# Fitting a nanobody to a Gp15 family bacteriophage protein

How can a nanobody grip a surface that mixes greasy side chains, charges and exposed backbone? Covering hydrophobic groups can pay, but burying a polar group without a partner costs energy. This problem arises on a Gp15 family bacteriophage protein from Mycoplasmopsis, where the site spans helices and loops. Every structure and binding effect here comes from computation rather than experiment.

Target sequence, possibly a single domain: MPLLIDYIQDLDLIVSAFKAQYNISPDMILKLKGKEFIAYLSALSDDTLLSKVITARSLDDSQLSDGYKELKKRFKLNLRANENSASSALVSFAKAMGRKGL

Starting nanobody: QVQLVESGGGLVQAGGTLKLSCAASGSQHGIKFTAWYRQAPGKQRELVASILRLDDTGYADSVKGRFTISKDNAENTLYLRMNSLKPEDTAVYYCKATRVNGFFFRDYWGQGTQVTVSS

Structure prediction before any mutation:
Amino acid sequence: MPLLIDYIQDLDLIVSAFKAQYNISPDMILKLKGKEFIAYLSALSDDTLLSKVITARSLDDSQLSDGYKELKKRFKLNLRANENSASSALVSFAKAMGRKGL
Amino acid sequence: QVQLVESGGGLVQAGGTLKLSCAASGSQHGIKFTAWYRQAPGKQRELVASILRLDDTGYADSVKGRFTISKDNAENTLYLRMNSLKPEDTAVYYCKATRVNGFFFRDYWGQGTQVTVSS
Repeated sequence: MPLLIDYIQDLDLIVSAFKAQYNISPDMILKLKGKEFIAYLSALSDDTLLSKVITARSLDDSQLSDGYKELKKRFKLNLRANENSASSALVSFAKAMGRKGL
Repeated sequence: QVQLVESGGGLVQAGGTLKLSCAASGSQHGIKFTAWYRQAPGKQRELVASILRLDDTGYADSVKGRFTISKDNAENTLYLRMNSLKPEDTAVYYCKATRVNGFFFRDYWGQGTQVTVSS
């Protein structure tokens, strides 16, 4: 199962999108429960850069226009070798939600 | 859960026109990609036409200028208007929708509708 978000690598995109759409500060993002965070993430406007990046990562290049292919390349996730996909998603989420400064 | 049902296929002579419909039911929340694929006997399923997000359309080179994809968001129905049909367009045509959230994606497929173009 491929990861669509790395909360360390994508931190700036997450903070930018949540501030722009919800006026939620980084400190308040840290206070969201997991279900709340997923709900906000899923309801992001198609206009946010994070939403576009998530879309680009979820689709094959054959499904993407040139602009979305460039977004996918520019925001390519840098995954570790031998990383378990389910465990990696959970670990990345916990790190992002537990980090000071997010 | 999304369910997709195709209709509008049939037998048509070369040069003719068909309009395919794909009625979607269930929640449309998070659907970011809708498309028509086709599979001819003995060949792999191939992308024919797509809409990415709201209005970013794409077409296979073999159908550009002849086929038009469109979507009625009020009725949750995806269309494929096929003009100037050729025998090589003969295939089962499938509707696809992809739901995306921040962690996962999921594909939904219809069961297909047969299009047969006679020479």

Numbering is sequential along each chain, with no antibody scheme. Every change is made in the binder, and each mutant is compared with the baseline, the best design so far.

In the starting model, the binder's CDR1 and CDR2 loops meet target Asp46 and the stretch from Leu59 to Tyr68. CDR3 reaches the target's N-terminus and the helix carrying Ile54 and Ser58.

## Phe33Leu + Phe103Asn + Phe105Met

Suppose someone swaps in Phe33Leu + Phe103Asn + Phe105Met. Is that an upgrade for binding? No, a predicted downgrade.

In the baseline, Phe33 in CDR1 rests on target Leu59 and Gln63. In CDR3, Phe103 covers target Tyr7 and Ile38, and Phe105 covers target Pro2 and Ser58. The mutant cannot be placed reliably, so its contacts offer no explanation.

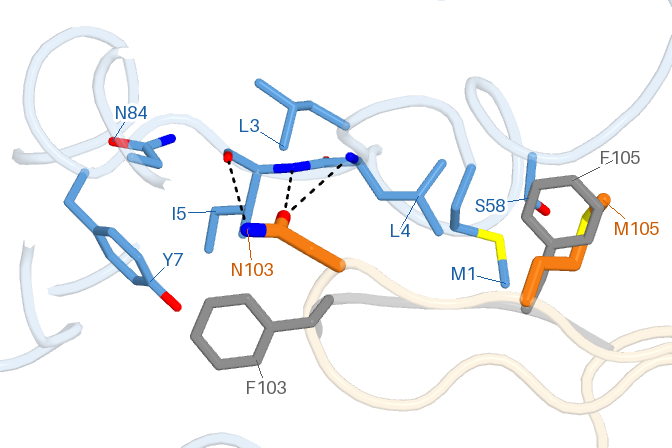
Phe103Asn and Phe105Met near target Leu4, Tyr7 and Ser58, with old side chains gray, new ones orange and target residues blue. Each close-up shows one of several predicted models, with close polar atoms joined by dashes; the text goes by what most predictions agree on, which may be fewer bonds.

## Phe33Tyr + Arg53Tyr + Val100Pro

Does Phe33Tyr + Arg53Tyr + Val100Pro compromise binding relative to the baseline? Yes, according to the prediction.

Arg53 in CDR2 forms a salt bridge with target Asp46, which tyrosine cannot do. Val100 in CDR3 lies against target Ile54 and Ser58, and proline would constrain that loop. Either might matter, as might the added hydroxyl at 33, but no dependable pose emerges.

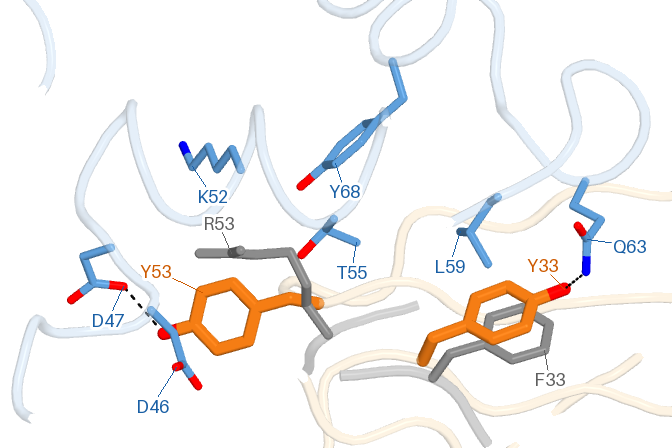
Arg53Tyr and Phe33Tyr near target Asp46, Leu59 and Tyr68.

## Phe33Ser + Val100Ile

What does Phe33Ser + Val100Ile do to the interaction? It tightens the predicted interaction, and the mutant becomes the baseline.

Ser33 keeps contact with target Leu59, while Ile100 meets target Thr55 and Ser58. Binder Leu47 now touches target Ser62, and binder Ser50 hydrogen-bonds to the target's Gln63 backbone, though some contacts elsewhere lapse. Removing the ring may let the nanobody settle closer, but the two changes share the credit.

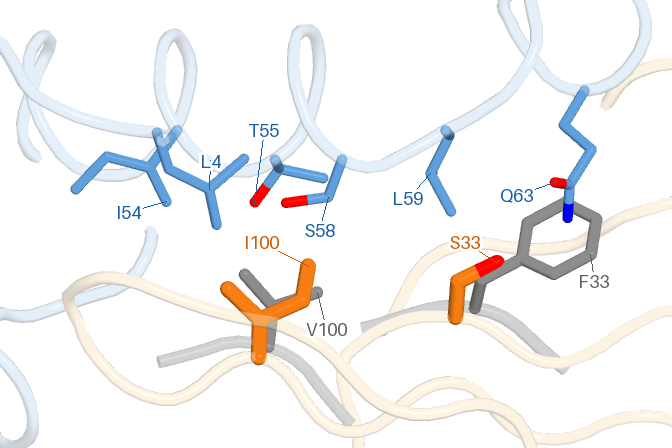
Val100Ile and Phe33Ser near target Thr55, Ser58 and Leu59.

## Arg53Lys + Thr98Val

Is Arg53Lys + Thr98Val positive, negative or null for affinity? Strongly negative, in the prediction.

Both changes look mild. Lysine keeps the charge facing target Asp46, and valine mimics the shape of Thr98, which sits in CDR3 against target Leu59. Yet the mutant's placement is too uncertain to show what goes wrong.

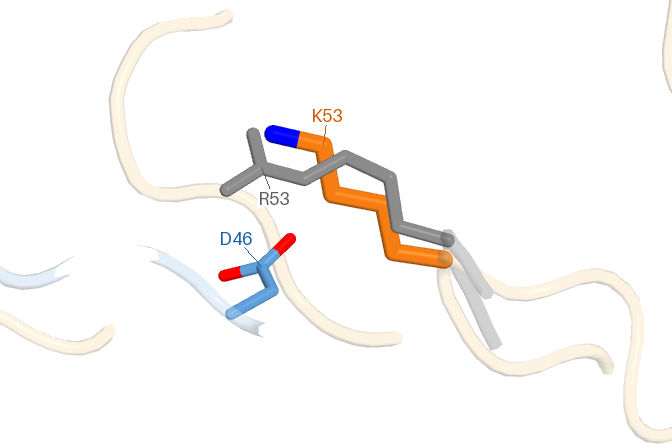
Arg53Lys beside target Asp46.

## Leu54Asp + Phe104Arg + Phe105Ala

How does Leu54Asp + Phe104Arg + Phe105Ala affect affinity? Predicted affinity increases, and all three changes carry forward.

In CDR2, Asp54 trades leucine's contact with target Asp46 for a hydrogen bond to target Tyr68. In CDR3, Arg104 bonds to the backbone of target Met1, where phenylalanine merely rested, and touches target Leu3. Ala105 largely gives up packing on target Leu4 and Ser58. Polar groups may suit these edges, though no change is isolated.

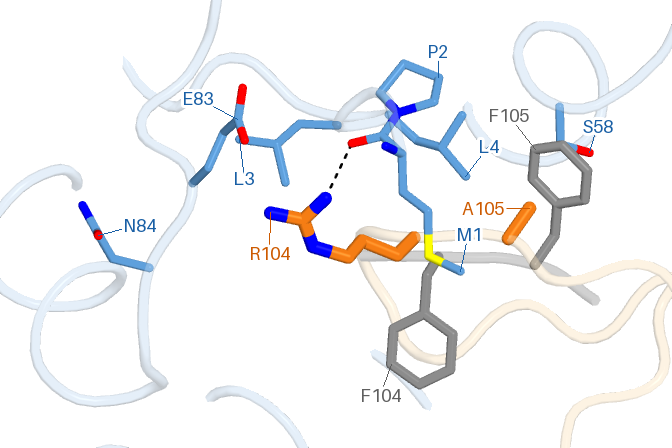
Phe104Arg and Phe105Ala near target Met1, Leu3, Leu4 and Ser58.

## Lys32Arg + Leu52Phe

True or false: Lys32Arg + Leu52Phe and the baseline bind about equally? False; the mutant is predicted to bind worse.

Arg32 in CDR1 preserves the salt bridge to target Asp46. Phe52 in CDR2 extends leucine's contact with target Tyr68 to Thr55, Leu59 and Leu64. However, binder Ser33, Leu47 and Ser50 lose packing on target Leu59, Ser62 and Gln63, suggesting that added bulk displaces neighbors.

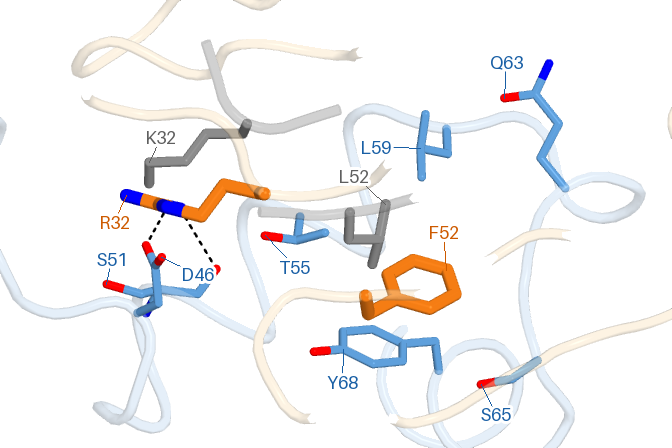
Leu52Phe and Lys32Arg near target Asp46, Leu59 and Tyr68.

## Arg53His + Phe103Ile

Would swapping in Arg53His + Phe103Ile be an upgrade? No, the computation makes it a downgrade.

His53, shorter and mostly neutral, touches target Asp46 without a salt bridge. Ile103 keeps phenylalanine's contacts with target Leu3, Ile5 and Ile38 and its backbone bond to Leu4, and adds Leu41. The lost charge is the likelier cause, though the changes come together.

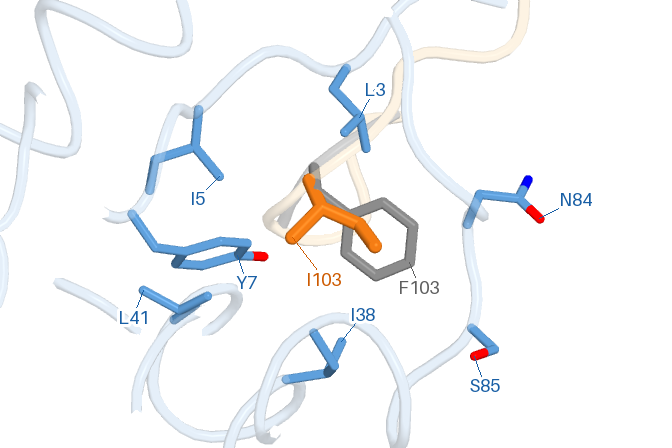
Phe103Ile among target Leu3, Ile5, Ile38 and Leu41.

## Lys32Gln

Does Lys32Gln compromise binding? Yes, it compromises predicted binding.

Lys32 pairs with target Asp46 and hydrogen-bonds to target Ser51. Neutral glutamine does neither, only grazing target Asp46 and Thr55. This lone change suggests that a positive side chain suits the acidic spot.

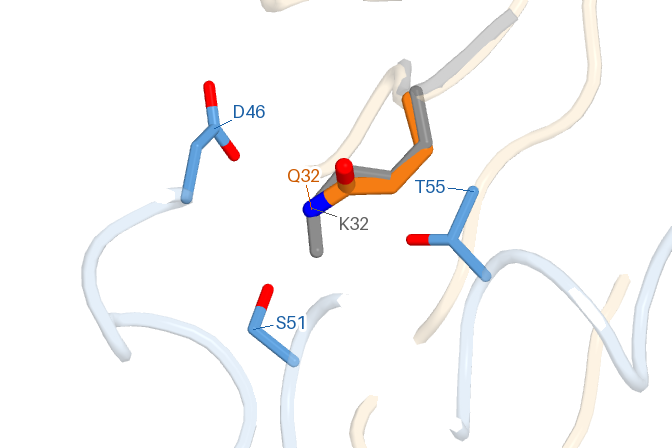
Lys32Gln near target Asp46, Ser51 and Thr55.

## Gly58Asn

What does Gly58Asn do to the interaction? It tightens it in the model, giving a new baseline.

Gly58 in CDR2 has no lasting target contact. Asparagine lies along target Gln63, Leu64 and Ser65 and hydrogen-bonds to the backbone of target Ser62 and Leu64. Filling this vacant spot probably explains the gain, although binder Arg104 loses its bond to target Met1.

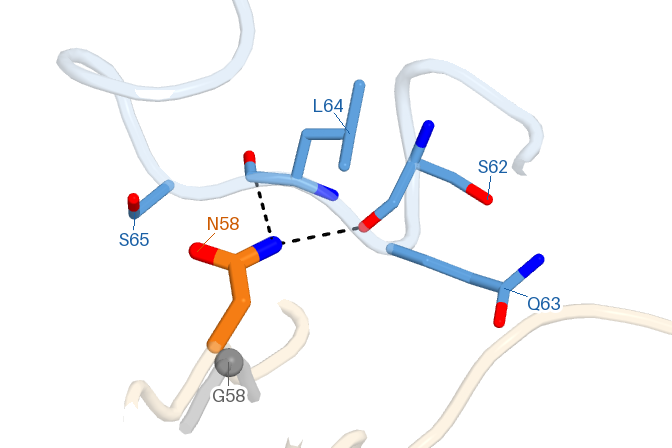
Gly58Asn beside target Ser62, Gln63, Leu64 and Ser65.

## Thr98Ile + Ile100Phe + Arg104Val

Is Thr98Ile + Ile100Phe + Arg104Val positive, negative or null? The predicted effect is strongly negative.

Ile98 still touches target Leu59, and Val104 moves from target Asn84 to Met1 and Leu3. Phe100 leaves target Thr55 and Ser58 for Leu4, Ile5 and Ser42, keeping Ile54. Binder Lys32 loses its salt bridge and binder Ser50 its backbone bond, so the bulkier, greasier CDR3 may shift the whole fit.

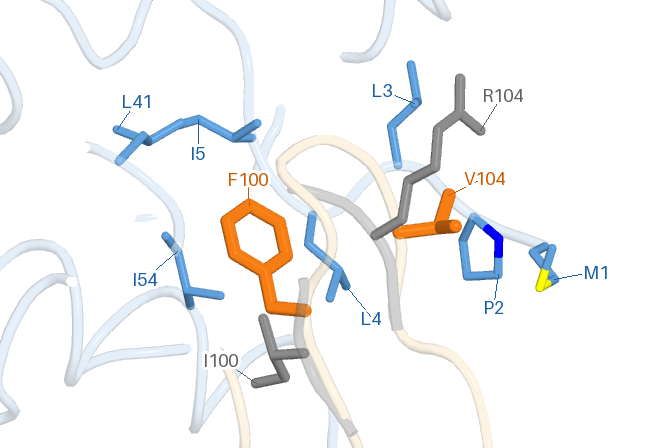
Ile100Phe and Arg104Val near target Met1, Leu3, Leu4 and Ile54.

## Arg104Asp

How does Arg104Asp affect affinity? It has no discernible computed effect, and the baseline stays.

Arg104 here rests on target Asn84, whereas aspartate only brushes target Leu4. Tolerance of a reversed charge suggests that this position contributes little in this baseline. Binder Lys32 also loses its salt bridge, and the contacts do not explain why that goes unpenalized.

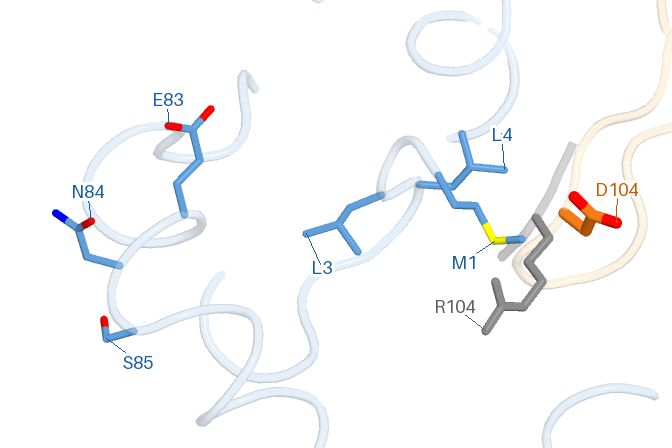
Arg104Asp near target Leu4, Glu83 and Asn84.

## Arg53Lys + Asp56Met + Asn58Met

True or false: Arg53Lys + Asp56Met + Asn58Met and the baseline bind about equally? True, as predicted, so the baseline stays.

Lys53 keeps the salt bridge to target Asp46. In CDR2, Met56 gives up a hydrogen bond to target Ser65 but lies against Leu64, Ser65 and Tyr68. Met58 keeps asparagine's packing without its backbone bonds. Nonpolar contact may offset the lost hydrogen bonds.

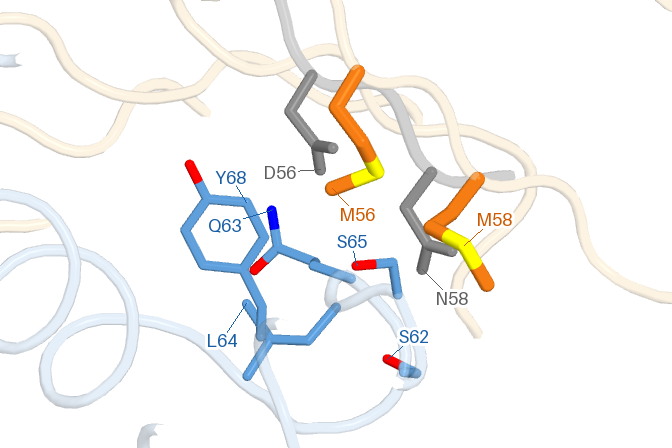
Asn58Met and Asp56Met along target Gln63, Leu64, Ser65 and Tyr68.

## Arg53Gly + Ala105Leu

Suppose someone swaps in Arg53Gly + Ala105Leu. Is that an upgrade? No, a large predicted downgrade.

Gly53 forfeits the salt bridge and scarcely reaches target Asp46. Leu105 presses on target Ser58, which alanine only skims. Binder Asp54 and Asn58 also lose bonds to target Tyr68 and Leu64. A loosened CDR2 and a crowded CDR3 are both plausible causes.

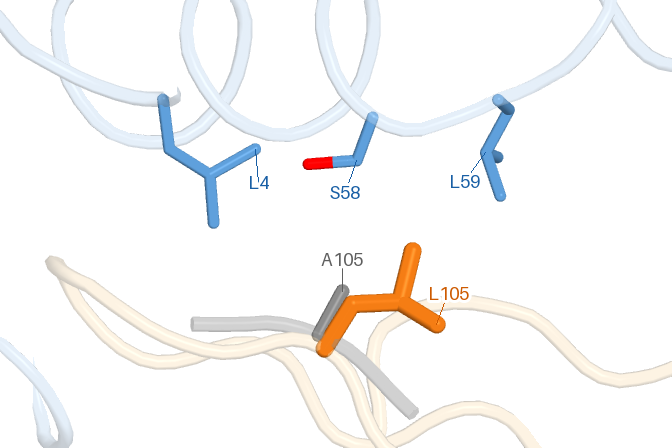
Ala105Leu near target Leu4, Ser58 and Leu59.

## Arg53Lys + Gly102Asn

Does Arg53Lys + Gly102Asn compromise binding? No, it is a predicted improvement and becomes the baseline.

Lys53 again pairs with target Asp46. Asn102 in CDR3 loses glycine's backbone bond to target Ser42 and hardly touches target Leu3. Meanwhile binder Phe103 gains target Ile54, and binder Arg104 regains target Met1, so the benefit may come indirectly through loop shape. Lysine's tolerance here also casts suspicion on Thr98Val in the earlier pairing.

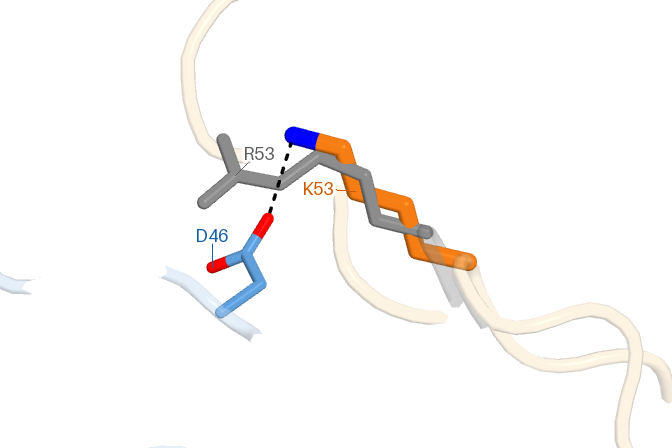
Arg53Lys next to target Asp46.

## Ala105Ser

What does Ala105Ser do to the interaction? Nothing notable; the modelled interaction holds, and alanine stays.

Both residues make only glancing contact with target Met1, Leu4 and Ser58. The added hydroxyl apparently finds neither a partner nor an obstacle.

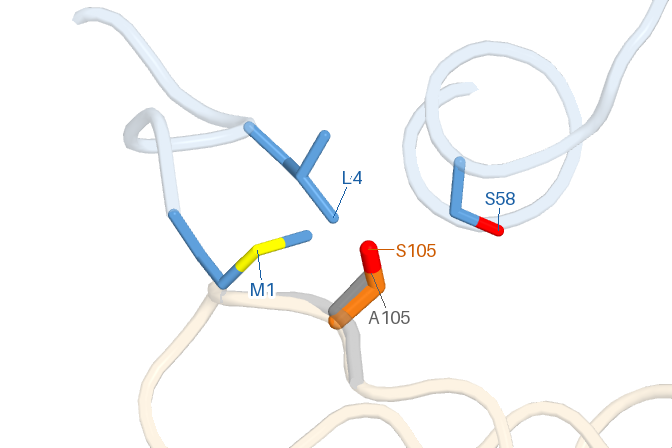
Ala105Ser near target Met1, Leu4 and Ser58.

## Ser33Phe + Arg104Ile

Is Ser33Phe + Arg104Ile positive, negative or null? Strongly negative for predicted affinity.

Phe33 touches target Leu59 and Gln63 but loses serine's hydrogen bond to Gln63, and binder framework residues Tyr37 and Leu47 lose packing there. Ile104 drops arginine's bond to target Met1 and its salt bridge, present in this baseline, with target Glu83. Since position 104 tolerates aspartate earlier, the ring is the stronger suspect, though unproven.

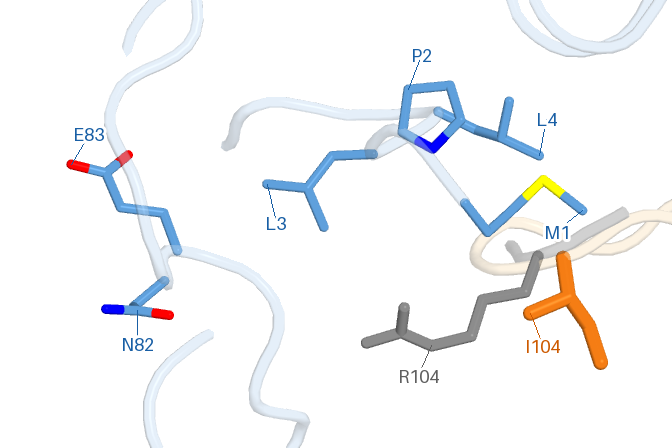
Arg104Ile near target Met1, Leu3 and Glu83.

## Ser33Asp + Asp54Arg + Asp56Ser

How does Ser33Asp + Asp54Arg + Asp56Ser affect affinity? Predicted affinity decreases.

Asp33 keeps serine's contacts with target Leu59 and Gln63. Arg54 leaves target Tyr68 for a salt bridge with target Asp47, and Ser56 loses hold of target Ser65 and Tyr68. Binder Asn58 also slips from target Leu64 and Ser65. The new charge pairing seemingly cannot repay this weakened CDR2 grip.

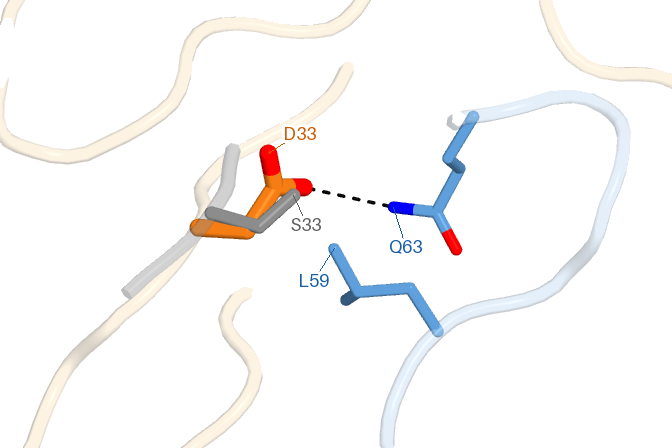
Ser33Asp beside target Leu59 and Gln63.

## Ser33Tyr + Ile100Phe + Ala105Tyr

True or false: Ser33Tyr + Ile100Phe + Ala105Tyr and the baseline bind about equally? False; the mutant is expected to bind far worse.

Tyr33 keeps a hydrogen bond to target Gln63, and Tyr105 leans on target Ser58. Phe100, however, loses isoleucine's contacts with target Leu4 and Ile54, and binder Thr98 leaves target Leu59. The rings probably crowd this part of the interface.

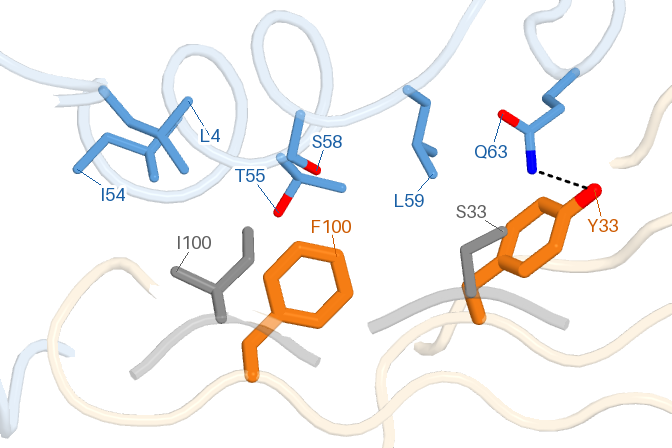
Ile100Phe and Ser33Tyr near target Ile54, Ser58, Leu59 and Gln63.

## Leu52Trp + Phe103Asn

Would swapping in Leu52Trp + Phe103Asn be an upgrade? No, the model gives a large downgrade.

Trp52 spreads from target Tyr68 to Thr55, Leu59 and Leu64, as phenylalanine does. Asn103 keeps the backbone bond to target Leu4 and contact with Ile5, but loses Leu41 and Ile54. Excess bulk at 52 and a polar group in a greasy patch may both contribute.

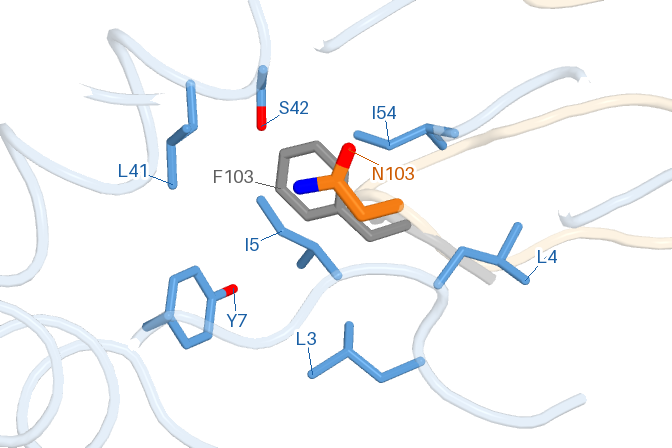
Phe103Asn near target Leu4, Ile5, Leu41 and Ile54.

## The resulting design

The best design carries Phe33Ser + Arg53Lys + Leu54Asp + Gly58Asn + Val100Ile + Gly102Asn + Phe104Arg + Phe105Ala. It has a confidently modelled interface and is predicted to bind far better than the start.

Final nanobody: QVQLVESGGGLVQAGGTLKLSCAASGSQHGIKSTAWYRQAPGKQRELVASILKDDDTNYADSVKGRFTISKDNAENTLYLRMNSLKPEDTAVYYCKATRINNFRARDYWGQGTQVTVSS

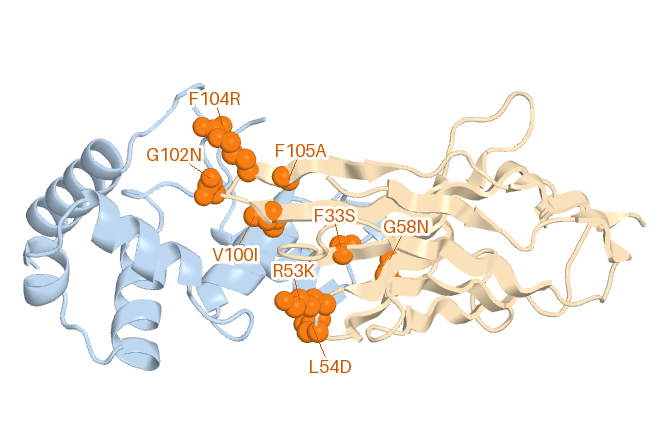
The final complex, with the target pale blue, the binder pale orange and side chains that differ from the start as orange spheres.

## What this target wants from a binder

The predictions favor positive side chains at binder positions 32 and 53, facing target Asp46. Lysine serves at both, and arginine also serves at 53.

Along the target's Ser62 to Tyr68 stretch, they favor a small Ser33 and hydrogen-bonding partners: Ser50, Asp54, Asp56 and Asn58, supported by framework Tyr37 and Leu47. Asn58 is the one gain traced to a single change, although methionines at 56 and 58 are tolerated alongside Lys53.

For the hydrophobic patch of target Leu4, Ile5, Leu41 and Ile54, they favor binder Ile100 and Phe103, with Thr98 against target Leu59. Position 105 accepts alanine or serine, and 104 appears less demanding.

The predictions disfavor neutral replacements at 32 or 53, asparagine at 103, and aromatic rings introduced at 33, 52 or 100. Apart from Lys32Gln, those warnings come from combined changes and remain inferences. Larger side chains often touch more of this target while predicted binding falls, so the preference appears to be for a close fit that leaves neighboring contacts intact.